# Nanobody mutations against a Micrococcales regulatory protein

Target, a regulatory protein from Micrococcales (possibly one domain of it): MRQIPVDQAALGGLVAVGVRPKMIRPDGGQGEPHQKGNADGLPVWSVEVLRRGDAEEASELLNVSVASSTRPEADGPVTFSGLAGIPWNFNGKSGVAFVAAGVSPASGSGRQGSKPGAEG

Starting nanobody, numbered sequentially along the chain: QVQLQESGGGLVQAGGSLRLSCAASGYSISSYALGWYRQAPGKEREFVAAITSRGSTDYADSVKGRFTISRDNAKNTVYLQMNSLKPEDTAVYYCAAYEFRGDPKVYWGQGTQVTVSS

A model of the two together, with the target as the first chain:
């Protein structure tokens, strides 16, 4: 599987807005949905990410897959470790799947700043 | 289908304040992250603020400390409180809801004009 490293700083800032189990159906949709596992048997999570930059188009949403034994705690500004893209082609469609080794709060993330005022 | 309607725009003097509202219809916003964007004439749309379903916020550097995004899930509404307005804040302001399930997409409102006079 080819992974292309992503310069995360060039994306202009990433805000995690949700975390979900990454669900798959085996056999092209024939099987029951279950949470994807990685090669080490860790559950895979989809971190739902808004790219905050001043991009020219509306394509600001990324799903970033992260394998972790527990649900990642990602809400608000984040930094991924090992962020990479995996190009794919299927049935005349193409795109990029995003993966990372981990996720953590970004330096200076503003969980305390949810209400500016006396406190922030 | 999320439908979003902005209100509260208008003409305001520099240094003034304005509160924008974005009412969602047909849907509960409690499961969505929401945001505000703006577009001045001849410029690209730019990010202003976002709020997650759990209440975490993020702001563009140009508005940090002056603007506050908030949500009221019971009224199905998101707000942008804009203080210390400057002429460079003049733009059409758009509400956005982010959908990640299935094919990711952004639901947009129709926009509301904010004009800040010097």
């Amino acid at each position: 599987m080819r992974q292309i490293p992503v310069d995360q700083a060039a994306l202009g800032g990433l805000v995690a807005v949700g975390v979900r189990p990454k669900m798959i159906r085996p056999d092209g949709g024939q099987g029951e949905p279950h949470q994807k596992g990685n090669a080490d048997g860790l559950p895979v999570w989809s971190v739902e990410v808004l790219r905050r930059g001043d991009a020219e188009e509306a394509s600001e949403l990324l799903n970033v897959s992260v394998a972790s034994s527990t649900r990642p705690e990602a809400d608000g500004p984040v930094t991924f470790s090992g962020l990479a893209g995996i190009p794919w082609n299927f049935n005349g469609k193409s795109g990029v799947a995003f993966v990372a080794a981990g996720v953590s709060p970004a330096s200076g993330s503003g969980r305390q700043g949810s209400k500016p005022g006396a406190e922030g | 289908q999320v439908q979003l309607q902005e209100s509260g725009g208008g003409l305001v003097q520099a240094g003034g304040s304005l509160r924008l509202s974005c009412a969602a219809s047909g849907y509960s916003i409690s499961s969505y992250a929401l945001g505000w964007y703006r577009q001045a004439p001849g410029k690209e749309r730019e990010f202003v603020a976002a709020i997650t379903s759990r209440g975490s916020t993020d702001y563009a550097d140009s508005v940090k400390g002056r603007f506050t995004i908030s949500r009221d899930n019971a009224k199905n509404t998101v707000y942008l409180q804009m203080n210390s307005l400057k002429p460079e804040d003049t733009a059409v302001y758009y509400c956005a809801a982010y959908e990640f399930r299935g094919d990711p997409k952004v639901y947009w409102g129709q926009g509301t004009q904010v004009t800040v006079s010097s």

All structures and all effects on binding described here were computed, not measured.

## 1. Position 28

Mutating serine 28 to threonine left predicted binding essentially unchanged. Neither side chain at this CDR1 position made steady contact with the target, so the added methyl group had no evident partner. The starting design remained the parent.

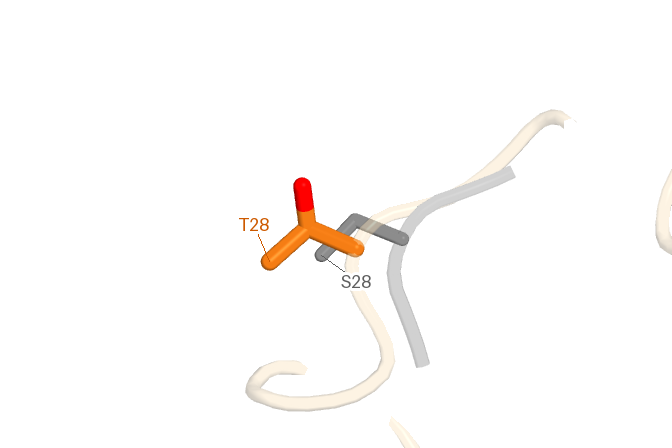
Serine 28 to threonine, with the old side chain gray and the new one orange; target residues, blue in other close-ups, are too distant to appear. Each close-up shows one of several predicted models, with close polar atoms joined by dashes; the text counts only contacts that most of the models share.

## 2. Positions 54 and 99

Changing arginine 54 to tyrosine and glutamate 99 to aspartate improved predicted binding. In CDR2, Tyr54 lay against target Asp75, as the arginine had without forming a salt bridge. In CDR3, Asp99 only grazed target Leu61, like the glutamate before it, while nanobody Phe100 lost contact with target Leu62. These contacts did not explain the gain, and neither mutation could be credited alone. Both were carried into the new parent.

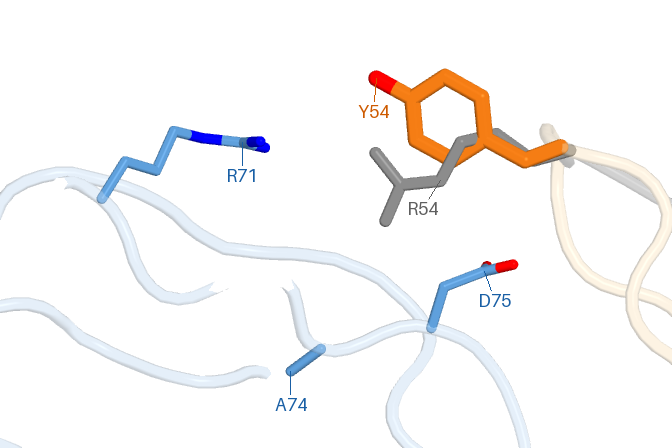
Arginine 54 to tyrosine, beside target Arg71, Ala74 and Asp75.

## 3. Position 105

Lysine 105 to isoleucine caused a large predicted loss. The CDR3 lysine had only brushed target Leu61, too little contact to explain the result. The mutant could not be placed confidently on the target, leaving its contacts unknown, and the parent was kept.

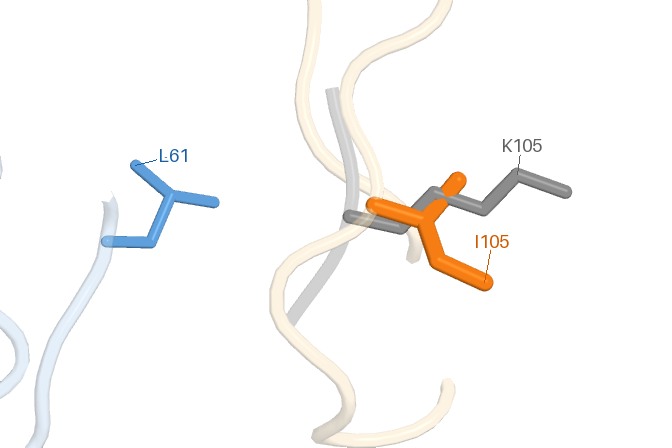
Lysine 105 to isoleucine, overlaid on the parent's pose near target Leu61.

## 4. Positions 54 and 100

Tyrosine 54 to tryptophan with phenylalanine 100 to methionine was strongly disfavored by the calculation, and no reliable pose emerged. In the parent, Tyr54 touched target Asp75, and Phe100 rested on the target's strands at Val17, Glu48, Val49 and Leu61. A flexible methionine may have covered that largely nonpolar surface less well than a flat ring, though the bulkier tryptophan could also have been responsible. Neither mutation was kept.

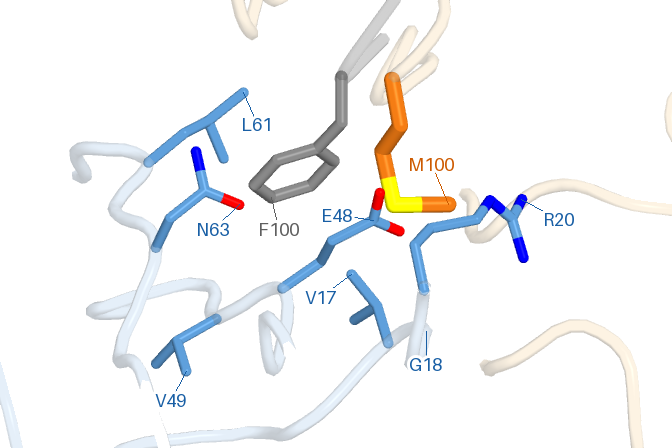
Phenylalanine 100 to methionine, overlaid on the parent's pose with target residues including Val17, Glu48, Val49 and Leu61.

## 5. Positions 58 and 98

With aspartate 58 changed to glutamine and tyrosine 98 to alanine, predicted affinity was much lower and the binding mode uncertain. Asp58 in CDR2 had formed a salt bridge with target Arg52 and packed against target Val15 and Pro77. Tyr98 in CDR3 had covered target Leu50 and Leu61. The discarded mutant lacked both the charge and the ring, and either loss could have mattered.

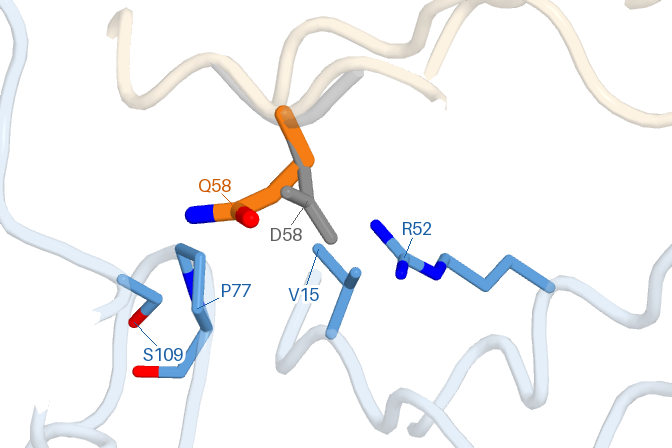
Aspartate 58 to glutamine, overlaid on the parent's pose near target Val15, Arg52 and Pro77.

## 6. Positions 59 and 104

Tyrosine 59 to tryptophan plus proline 104 to methionine sharply reduced predicted binding, leaving no dependable model of the complex. Nanobody Tyr59 had hydrogen-bonded to target Arg52 through its backbone, which tryptophan could in principle also do. Pro104 had leaned on target Leu61, and replacing its rigid ring may have loosened CDR3, but the effects could not be separated. The parent stood.

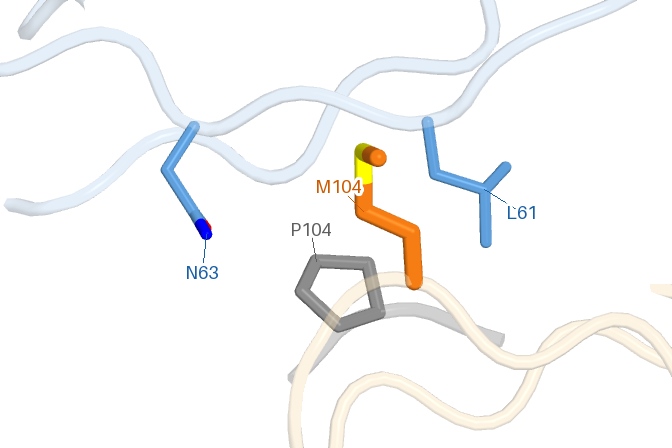
Proline 104 to methionine, overlaid on the parent's pose beside target Leu61 and Asn63.

## 7. Position 100

The mutant carrying only phenylalanine 100 to leucine was predicted to bind far worse. It had no trustworthy pose and was dropped. Leucine preserved hydrophobicity, which suggested that the patch spanning target Val17, Glu48, Val49 and Leu61 also needed the breadth or flatness of the ring.

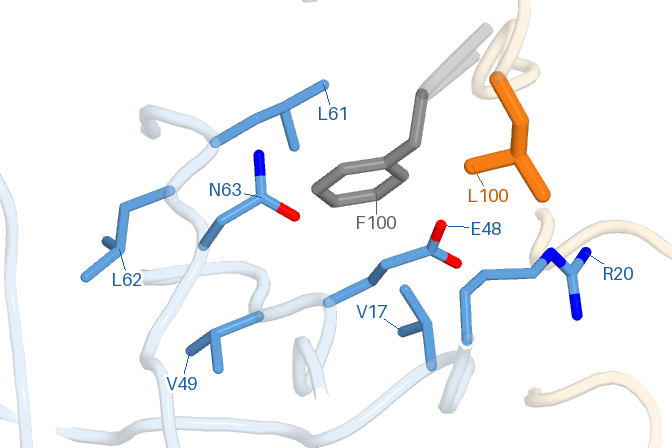
Phenylalanine 100 to leucine, overlaid on the parent's pose among target residues including Val17, Glu48, Val49 and Leu61.

## 8. Positions 52 and 54

Threonine 52 to lysine with tyrosine 54 to glutamine gave a large predicted loss and an unresolved pose. Thr52 in CDR2 had packed against target Val17 and Asp75 and hydrogen-bonded to the latter, which Tyr54 also touched. Lysine complemented the aspartate's charge but may have been too long for the site, although the missing tyrosine ring was another possible cause. Both mutations were set aside.

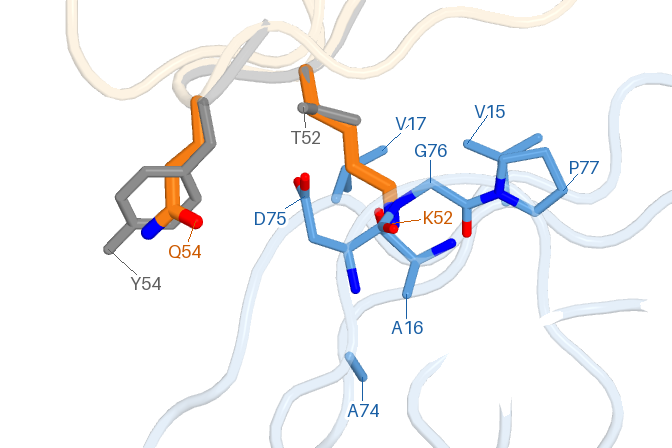
Threonine 52 to lysine and tyrosine 54 to glutamine, overlaid on the parent's pose with target residues including Val17 and Asp75.

## 9. Position 98

Predicted affinity fell steeply with tyrosine 98 to threonine. No convincing pose was found, and the tyrosine stayed. Like alanine earlier, threonine was probably too short to cover the hydrophobic surface of target Leu50 and Leu61, and here no second mutation clouded the result.

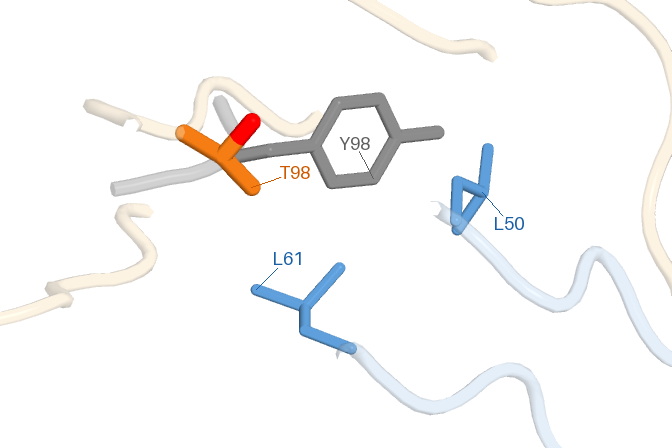
Tyrosine 98 to threonine, overlaid on the parent's pose beside target Leu50 and Leu61.

## 10. Position 52

The calculation strongly disfavored threonine 52 to aspartate and could not settle on a pose. In the parent's arrangement, this would have replaced a hydrogen-bond donor with a negative charge beside target Asp75 and removed a methyl group near target Val17. Together with the lysine mutant, this suggested a site suited to a small, neutral side chain. Thr52 was retained.

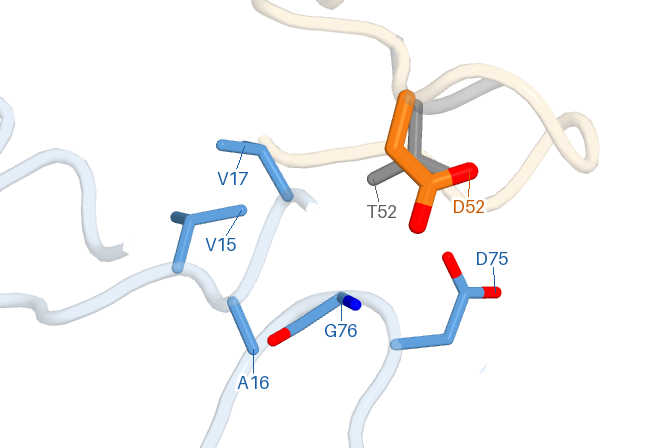
Threonine 52 to aspartate, overlaid on the parent's pose near target Val15, Val17 and Asp75.

## 11. Positions 58 and 99

Combining aspartate 58 to valine with aspartate 99 to leucine greatly reduced predicted binding, and the mutant's placement was unreliable. Valine could not reproduce the salt bridge to target Arg52, a plausible cause. Asp99 had made only glancing contact with target Leu61, but an effect on the CDR3 loop could not be excluded. Neither mutation went forward.

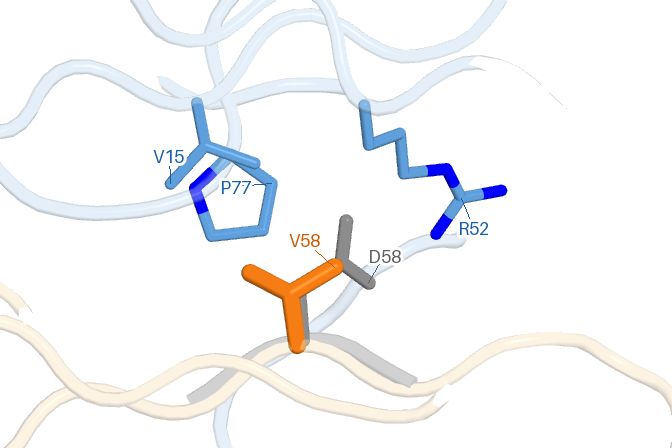
Aspartate 58 to valine, overlaid on the parent's pose near target Val15, Arg52 and Pro77.

## 12. Positions 54 and 58

Tyrosine 54 to lysine with aspartate 58 to leucine lowered predicted affinity. In a shifted pose, Lys54 still touched target Asp75 and gained a salt bridge to target Glu73. Leu58 kept contact with target Val15 but lost Arg52 and Pro77.

Elsewhere, nanobody Ser53 gained hydrogen bonds to the backbone of target Val17, and Phe100 regained target Leu62. However, nanobody Ser56 stopped packing against target Asp75, and Tyr59 lost its backbone bond to target Arg52. The new contacts apparently did not repay these losses, and the parent was kept.

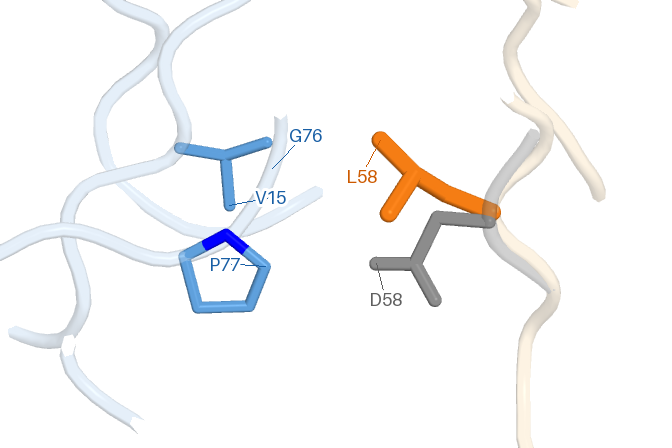
Aspartate 58 to leucine, with the parent overlaid on the mutant's pose near target Val15, Gly76 and Pro77.

## 13. Positions 58 and 105

The mutant pairing aspartate 58 to leucine with lysine 105 to arginine was predicted to bind worse. It adopted a different pose, in which Leu58 touched only target Val15 and Arg105, like the lysine, skimmed target Leu61. Every replacement of Asp58 had removed its charge and accompanied a predicted loss, implicating the salt bridge to target Arg52, though none was tested alone. The parent again stood.

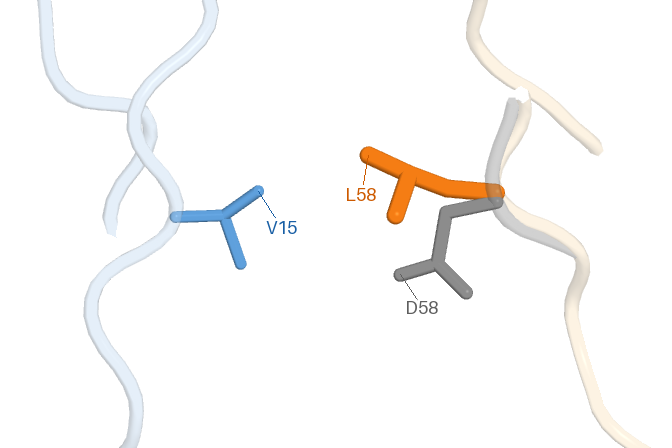
Aspartate 58 to leucine, with the parent overlaid on the mutant's pose beside target Val15.

## 14. Positions 100 and 106

A large predicted loss followed phenylalanine 100 to glycine with valine 106 to threonine, and the pose was too uncertain to interpret. Glycine removed the ring from the patch between target Val17 and Leu61, while threonine made a nonpolar CDR3 contact with target Leu61 more polar. Given the leucine result at position 100, losing the ring was probably enough. Both mutations were discarded.

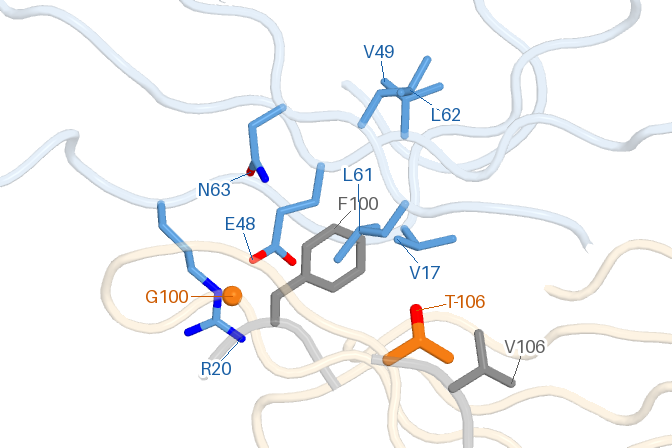
Phenylalanine 100 to glycine and valine 106 to threonine, with target residues including Val17, Val49 and Leu61.

## 15. Position 33

Alanine 33 to valine made predicted binding much weaker, with no well-defined pose. The CDR1 alanine already touched target Val17, so two additional methyl groups may have crowded a close fit. Ala33 was kept.

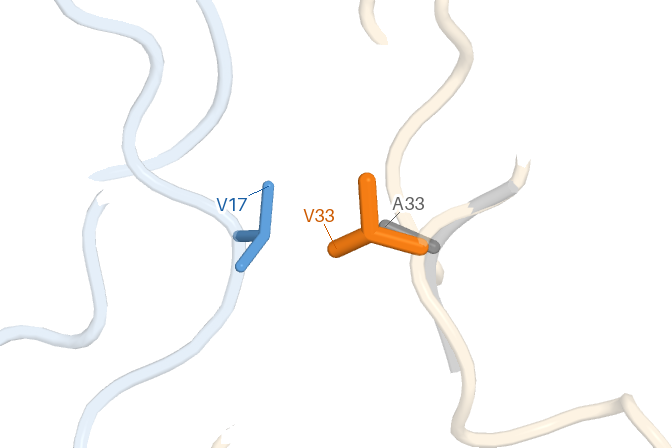
Alanine 33 to valine, overlaid on the parent's pose beside target Val17.

## 16. Position 106

Valine 106 to isoleucine produced a predicted gain. Ile106 preserved the contact with target Leu61 and also reached target Ser59. The extra carbon probably filled available space while keeping the branched, nonpolar character of valine. This mutation was carried forward.

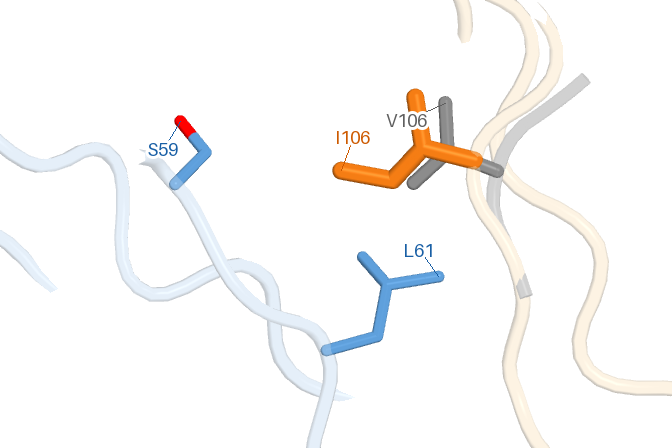
Valine 106 to isoleucine, beside target Ser59 and Leu61.

## The resulting design

The best design combined arginine 54 to tyrosine, glutamate 99 to aspartate and valine 106 to isoleucine. It was predicted to bind far better than the starting nanobody. Its confidently modelled interface also included a hydrogen bond from framework Tyr37 to target Ser59, absent at the start.

Final sequence: QVQLQESGGGLVQAGGSLRLSCAASGYSISSYALGWYRQAPGKEREFVAAITSYGSTDYADSVKGRFTISRDNAKNTVYLQMNSLKPEDTAVYYCAAYDFRGDPKIYWGQGTQVTVSS

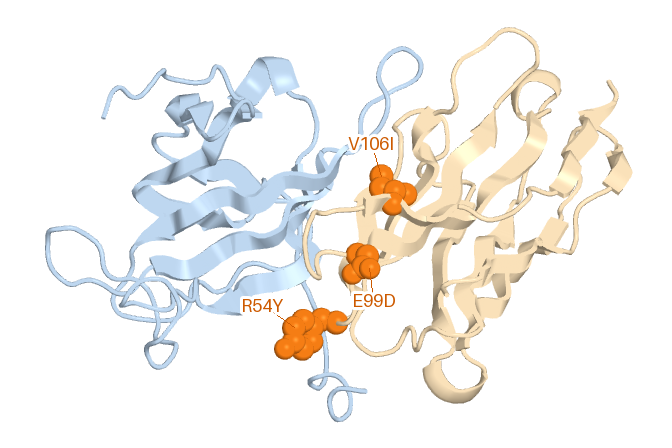
The final complex, with the target pale blue, the nanobody pale orange and side chains that differ from the start as orange spheres.

## What the predictions favored

On the target's strands, around Val17, Val49, Leu50 and Leu61, the predictions favored broad, closely fitted packing. That meant aromatic rings at nanobody positions 98 and 100, a small alanine at 33, and isoleucine at 106 reaching toward target Ser59. Nanobody Pro104 also contacted this surface, but was never changed alone.

On the target's loops, they favored matched polar partners. Nanobody Thr52 and Ser56 hydrogen-bonded to target Asp75, with Tyr54 alongside. Target Arg52 met the negative charge of nanobody Asp58, the backbone of Tyr59 and the ring of framework Phe47.

The changes to avoid in the nanobody were smaller, nonaromatic side chains at 98 or 100, added bulk at 33, a charge at 52, isoleucine at 105 and, on the evidence of paired mutations only, loss of the negative charge at 58.